User: The target is a bacterial AMP-binding protein.

Target sequence: IIIQKNDERLEKMICHIDDFLQKSVKKFPQKMLFKEMGGASITYKEFDDLSQKVASKLLNTLTPTFTQSPILIILPKSINTLISFFGVAKSGNFYTLLDEKMPLERIEKIIKVLKPKAFITSKSLNLKLDLPTLYTEDFESYERDEEALTKARL

Starting minibinder: SSAKVMMFDLFFAFLQMMAKYIAKKLNKEDALGAIEVMKEAVEMFVDIFAEIKEGGDEDVDEDDLKEIEKAIDKMKKLVDRLAKKYEKDN

The predicted pose of the binder on its target:
């Protein structure tokens, strides 16, 4: 009972966070949500759309799909990292974030330990790992799969 | 609350999911390694919070700062408890 209640609370918390984002998107889709020091910015609508595409891609990456599994993220502090966070959440998974400057040998040891199901990174980092990989440069090209997103909803 | 508060709450939820994963799936040696990764990630979010405080972001009011600070405290406590659990079993 206690273990079951903790699982339900965590799933509800993640759902509440995503619900708040979606309500905000409906109210002010063109309002700026995040801005980088370098001037790059993203609206609520753009952010939610890209995070849905990332989640859809994760859900369709392996058959059978995976949930409640670690997703490895190696990205600089950026809007793409935040999109990745919410994409992982919308897919029913969780992430582990590693420093972009971490030596490859250490990254490989962590992969053996955590056994992540997928890897999100940028092509500019030139990291090639033996994992299904999503590249931030491809995010806009991913197709939204509303059926998969609905089924993954916690 | 603000979008930035949501990001910290989401990260705390992810730390809880990782702790559950560690308890169910990993042996002691691997758990210690995963906990070290968790500590480093928390440090990254502490740095992000410091930048938010210095930047004076108009979308982040005093209540938001308090909520983020609470989330960070929870993150640190979770990771500390988890680390002590596995180190003590030695």

Reply: All structures here, and all verdicts on whether binding rises, falls or holds, are computed rather than measured.

User: What happens on mutating the binder's glutamate 40 to isoleucine?

Reply: Predicted binding is about the same, so the start remains the running best. Glu40, in helix 2, forms a salt bridge with target Arg106, while isoleucine only grazes that residue and Met102. The bridge appears dispensable.

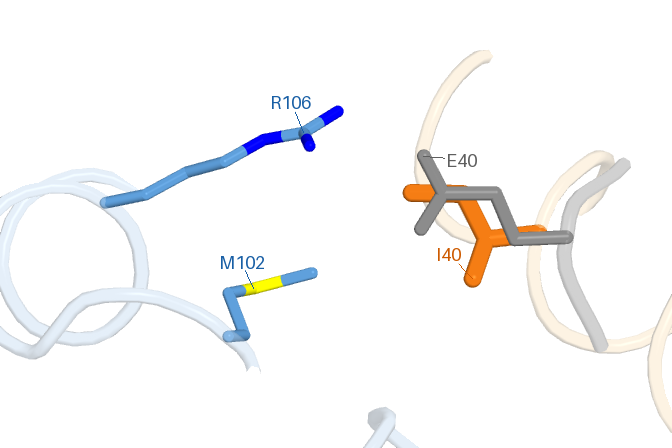
Glutamate 40 to isoleucine, with the old side chain gray, the new one orange, and target Met102 and Arg106 blue. Throughout, dashed lines are the polar contacts of just the one model drawn; the text goes by what most predictions agree on, which may be fewer bonds.

User: And phenylalanine 14 to tryptophan, in helix 1?

Reply: The modelled interface deteriorates. Both rings lie against target Phe94 and Tyr95, but tryptophan loses Ala89, and binder Ala3 and Ala13 lose contacts too. The larger ring may fit poorly here.

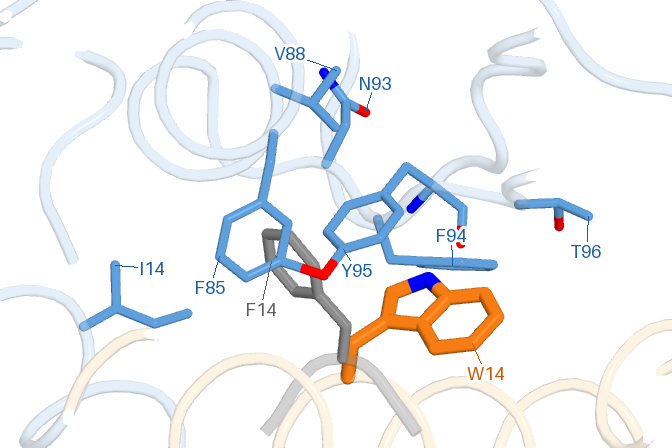
Phenylalanine 14 to tryptophan, near target Phe94 and Tyr95.

User: What about tyrosine 21 to glutamate?

Reply: It is predicted to bind far worse. In helix 1, Tyr21 rests on target Pro70 and Phe94 and hydrogen-bonds to the Leu114 backbone. Glutamate keeps only Phe94, and the binder shifts. A charged group probably suits this nonpolar patch badly.

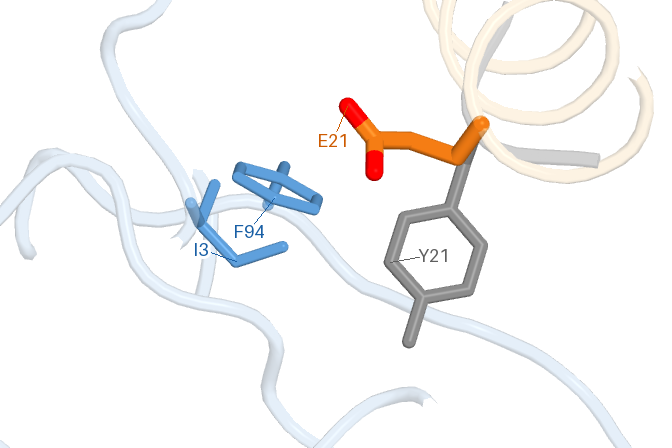
Tyrosine 21 to glutamate by target Ile3 and Phe94, with the old binder overlaid on the new pose.

User: How does leucine 10 to tyrosine fare?

Reply: It is inferior by the score. Binder Leu10, in helix 1, nestles among target Ile14, Ile17, Phe85, Phe86 and Ala89. Tyrosine loses Phe85, and its long, polar-tipped ring may be awkward in this hydrophobic pocket.

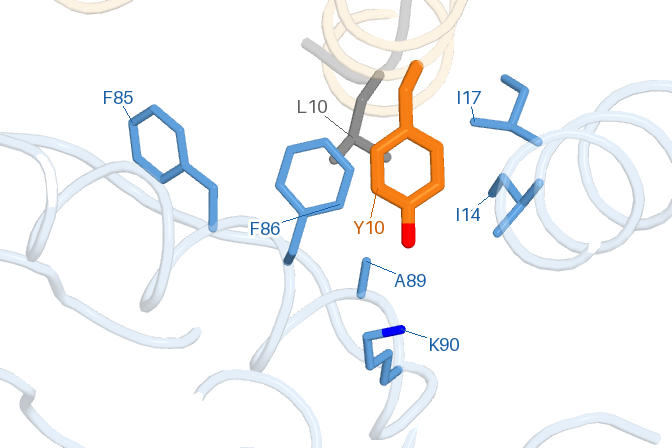
Leucine 10 to tyrosine, among target Ile14, Ile17, Phe85 and Phe86.

User: And leucine 10 to isoleucine?

Reply: Predicted binding is worse. Isoleucine loses target Phe85 and Ala89. It matches leucine in size but branches nearer the backbone, which suggests that shape matters alongside hydrophobicity.

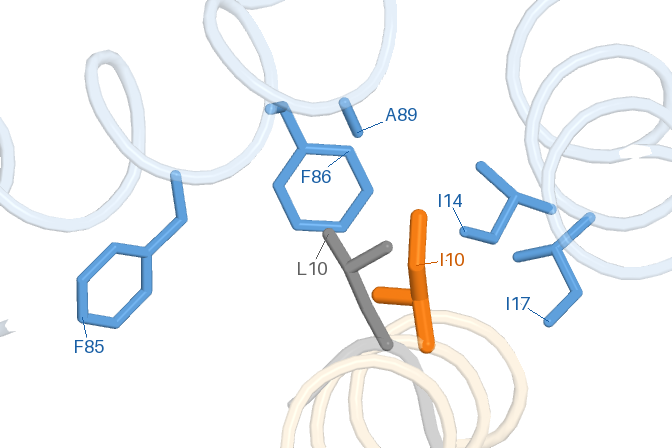
Leucine 10 to isoleucine, with target Phe85, Phe86 and Ala89.

User: What does alanine 3 to arginine do?

Reply: This mutation is far inferior by the score. Ala3, early in helix 1, sits against target Leu33 and Phe34. With arginine, the binder cannot be placed reliably, so crowding by the long, charged side chain is only a guess.

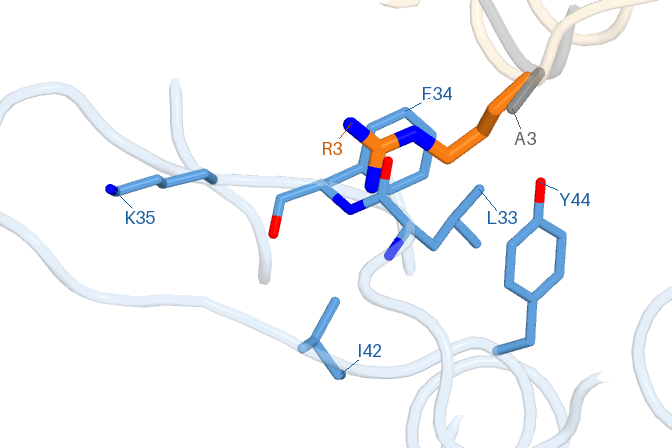
Alanine 3 to arginine, overlaid on the earlier pose beside target Leu33 and Phe34.

User: Suppose the step is leucine 10 to proline?

Reply: The variant is predicted to bind worse. Of the target pocket, proline reaches only Ile17 and Phe86. Lacking a backbone amide hydrogen, it may also disturb helix 1.

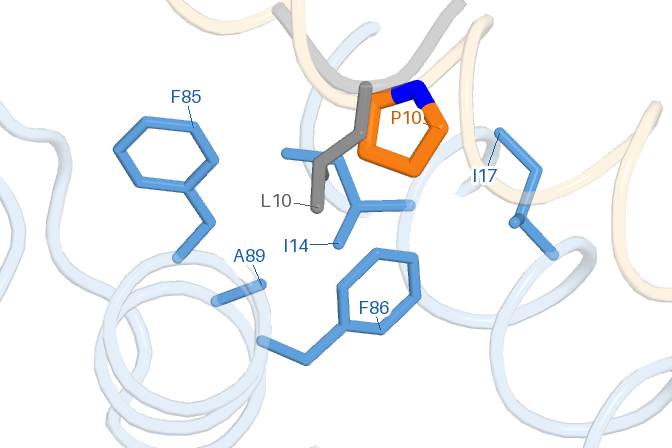
Leucine 10 to proline, facing target Ile17, Phe85 and Phe86.

User: What about glutamate 36 to isoleucine, in helix 2?

Reply: The modelled interface deteriorates. Glu36 only brushes target Arg106, isoleucine finds no lasting partner, and the binder moves. Lost charge attraction could contribute, but so faint a contact explains little.

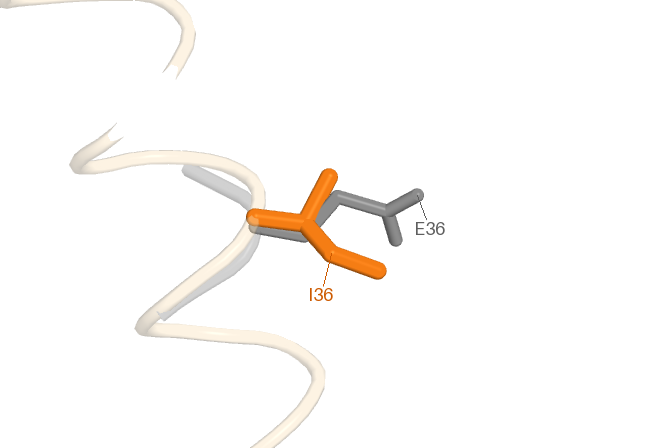
Glutamate 36 to isoleucine, with the old binder overlaid on the new pose and no target residue nearby.

User: And methionine 44 to leucine?

Reply: By the score, it is inferior. Met44 reaches from helix 2 to target Leu97 and Asp99, whereas leucine merely skims Lys77. Methionine's longer, flexible chain probably spans the gap better.

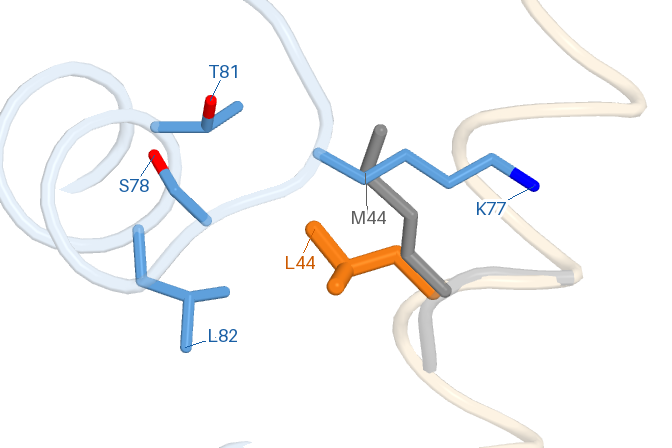
Methionine 44 to leucine near target Lys77 and Leu82, with the old binder overlaid on the new pose.

User: How about methionine 18 to glutamine?

Reply: Binding is predicted to be worse. Met18, in helix 1, presses against target Phe94 and Leu114. Glutamine trades these for glancing contact with Tyr95 and Thr96 as the binder repositions. Its polar amide seems a poor substitute on that hydrophobic surface.

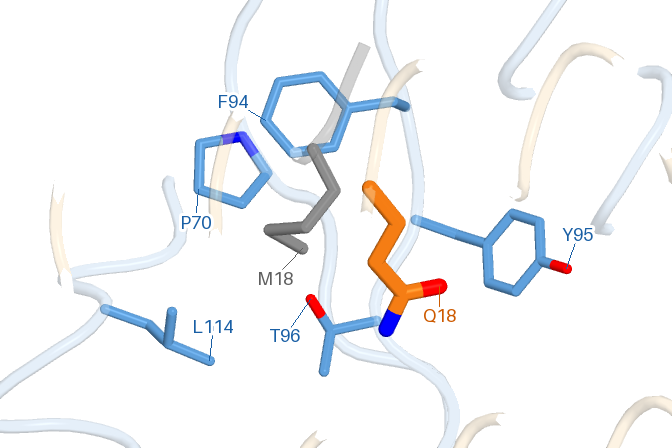
Methionine 18 to glutamine, with target Phe94, Tyr95, Thr96 and Leu114.

User: What comes of phenylalanine 45 to valine?

Reply: The score is essentially level, and the mutation is not kept. Phe45, in helix 2, touches target Phe85, while valine makes no consistent contact. That ring pairing apparently adds little.

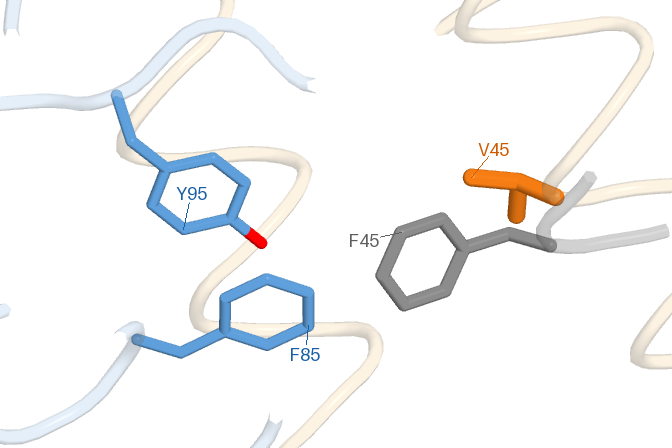
Phenylalanine 45 to valine, near target Phe85 and Tyr95.

User: And valine 37 to tryptophan?

Reply: The modelled interface deteriorates sharply. Val37, in helix 2, fits against target Ile110, and the tryptophan variant has no dependable docked position. There may be too little room for its double ring.

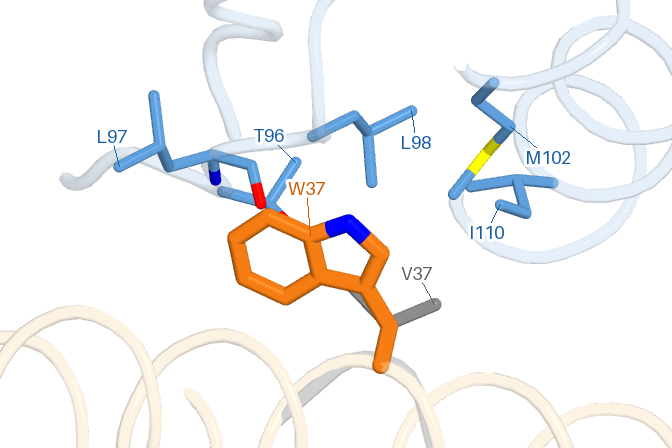
Valine 37 to tryptophan, overlaid on the earlier pose by target Leu98, Met102 and Ile110.

User: What about leucine 10 to asparagine?

Reply: It is predicted to bind far worse, with no trustworthy placement from which to read contacts. Burying an amide in the target's hydrophobic pocket is probably costly. Leucine outranks all these replacements, and the start is still the running best.

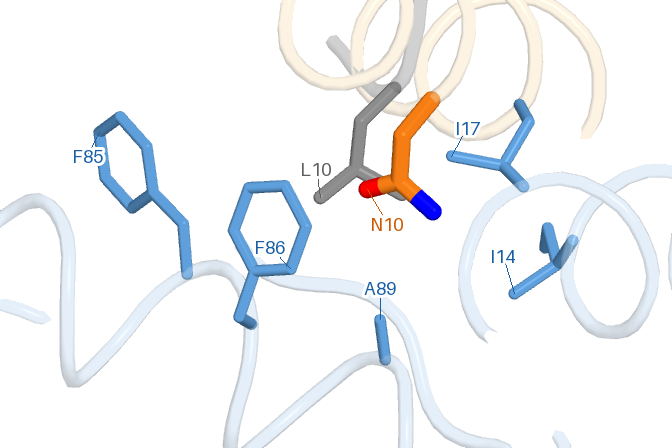
Leucine 10 to asparagine, with target Ile14, Ile17 and Phe86.

User: How does phenylalanine 11 to histidine fare?

Reply: The modelled interface improves, making this the running best. Phe11, in helix 1, leans on target Tyr95. Histidine preserves that packing and adds a hydrogen bond to the same residue, which likely explains the gain.

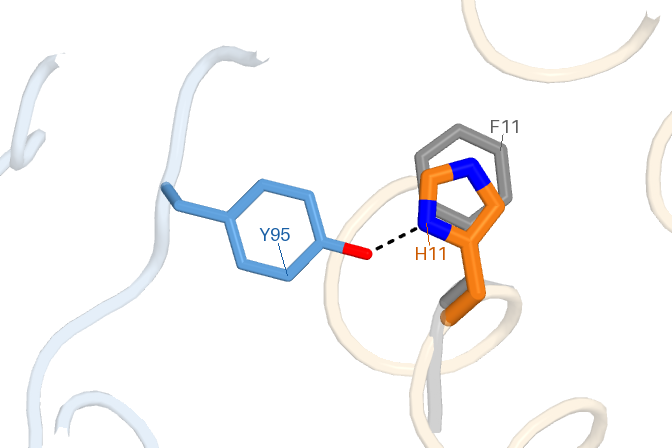
Phenylalanine 11 to histidine, beside target Tyr95.

User: With His11 in place, what does isoleucine 48 to aspartate do?

Reply: It is superior by the score and is carried forward. Ile48, in helix 2, simply lies against target Lys77, while aspartate forms a salt bridge with it. Charge pairing is the probable benefit. Target Phe85 also changes binder partners, from Phe45 to His11.

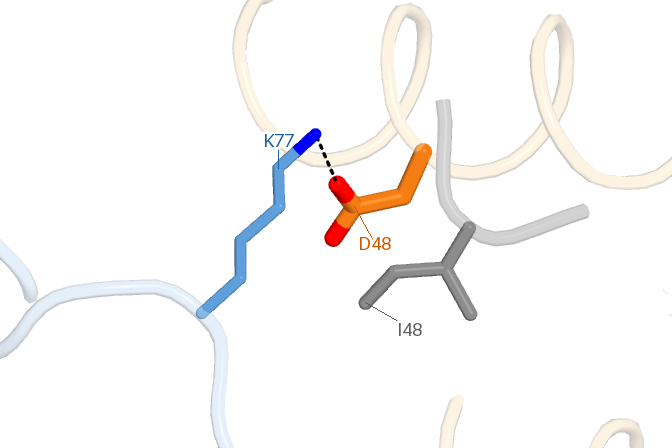
Isoleucine 48 to aspartate, beside target Lys77.

User: And phenylalanine 14 to asparagine on that design?

Reply: It is predicted to bind better and becomes the running best. Asparagine gives up the ring's contacts with target Ile14, Val88 and Ala89, but retains Phe94 and Tyr95 and hydrogen-bonds to the Tyr95 backbone. Together with the tryptophan result, this suggests that a well-placed polar group is worth more here than bulk.

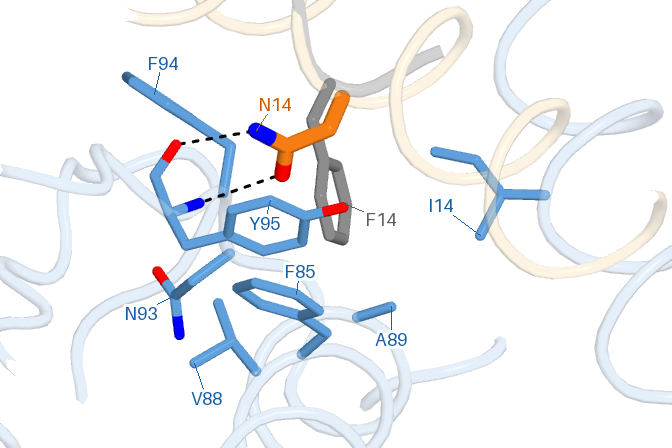
Phenylalanine 14 to asparagine, with target Ala89, Phe94 and Tyr95.

User: What about alanine 34 to glycine?

Reply: Predicted binding holds steady, and alanine stays. Its methyl group, on helix 2, meets target Leu114, while glycine scarcely reaches Val113 and Leu114. This small contact seems to matter little.

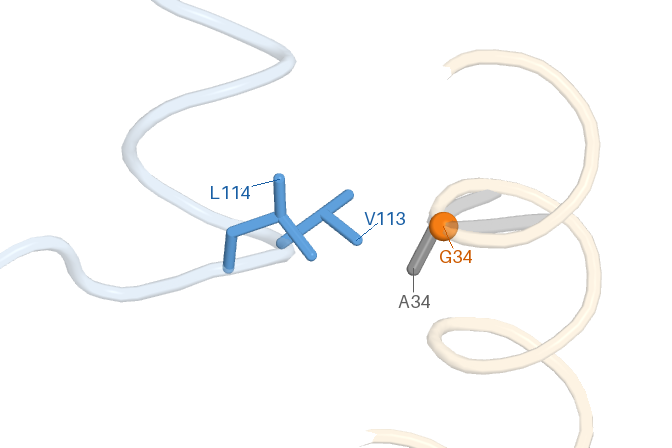
Alanine 34 to glycine, near target Val113 and Leu114.

User: And tyrosine 21 to phenylalanine?

Reply: The two are comparable by the score, so tyrosine remains. Phenylalanine loses the hydrogen bond to the target's Leu114 backbone but still covers Pro70 and Phe94. Given the glutamate result, the ring appears more important than the hydroxyl.

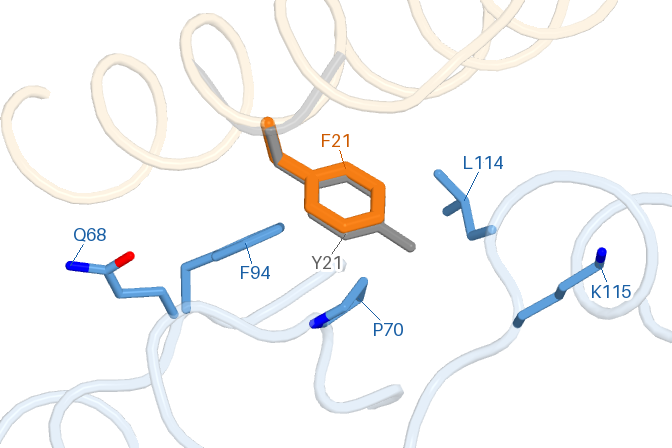
Tyrosine 21 to phenylalanine, with target Pro70, Phe94 and Leu114.

User: Which design is best overall?

Reply: The one combining phenylalanine 11 to histidine, isoleucine 48 to aspartate and phenylalanine 14 to asparagine. It is predicted to bind far better than the start, with a confidently modelled interface.

Final sequence: SSAKVMMFDLHFANLQMMAKYIAKKLNKEDALGAIEVMKEAVEMFVDDFAEIKEGGDEDVDEDDLKEIEKAIDKMKKLVDRLAKKYEKDN

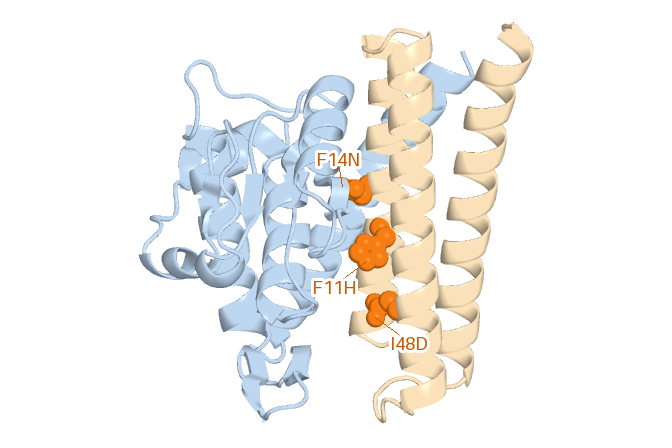
The whole final complex, with the target pale blue, the binder pale orange and the changed side chains as orange spheres.

User: What does this target want from a binder?

Reply: The predictions favor a closely fitted hydrophobic face. On binder helix 1, that means leucine at 10 against target Phe85, Phe86 and Ala89, methionine at 18 against Phe94 and Leu114, and an aromatic ring at 21 over Pro70 and Phe94. On helix 2, it means methionine at 44 reaching target Leu97.

They also favor polar groups with specific partners: binder His11 and Asn14 hydrogen-bonding to target Tyr95, and binder Asp48 pairing with target Lys77. Binder positions 34, 40 and 45 tolerate the mutations tried.

The predictions argue against bulky replacements for binder Ala3 or Val37, tryptophan at 14 and isoleucine at 36. They likewise disfavor reshaping the side chain at 10, or putting an amide or charge in place of the hydrophobic contacts at 10, 18 and 21.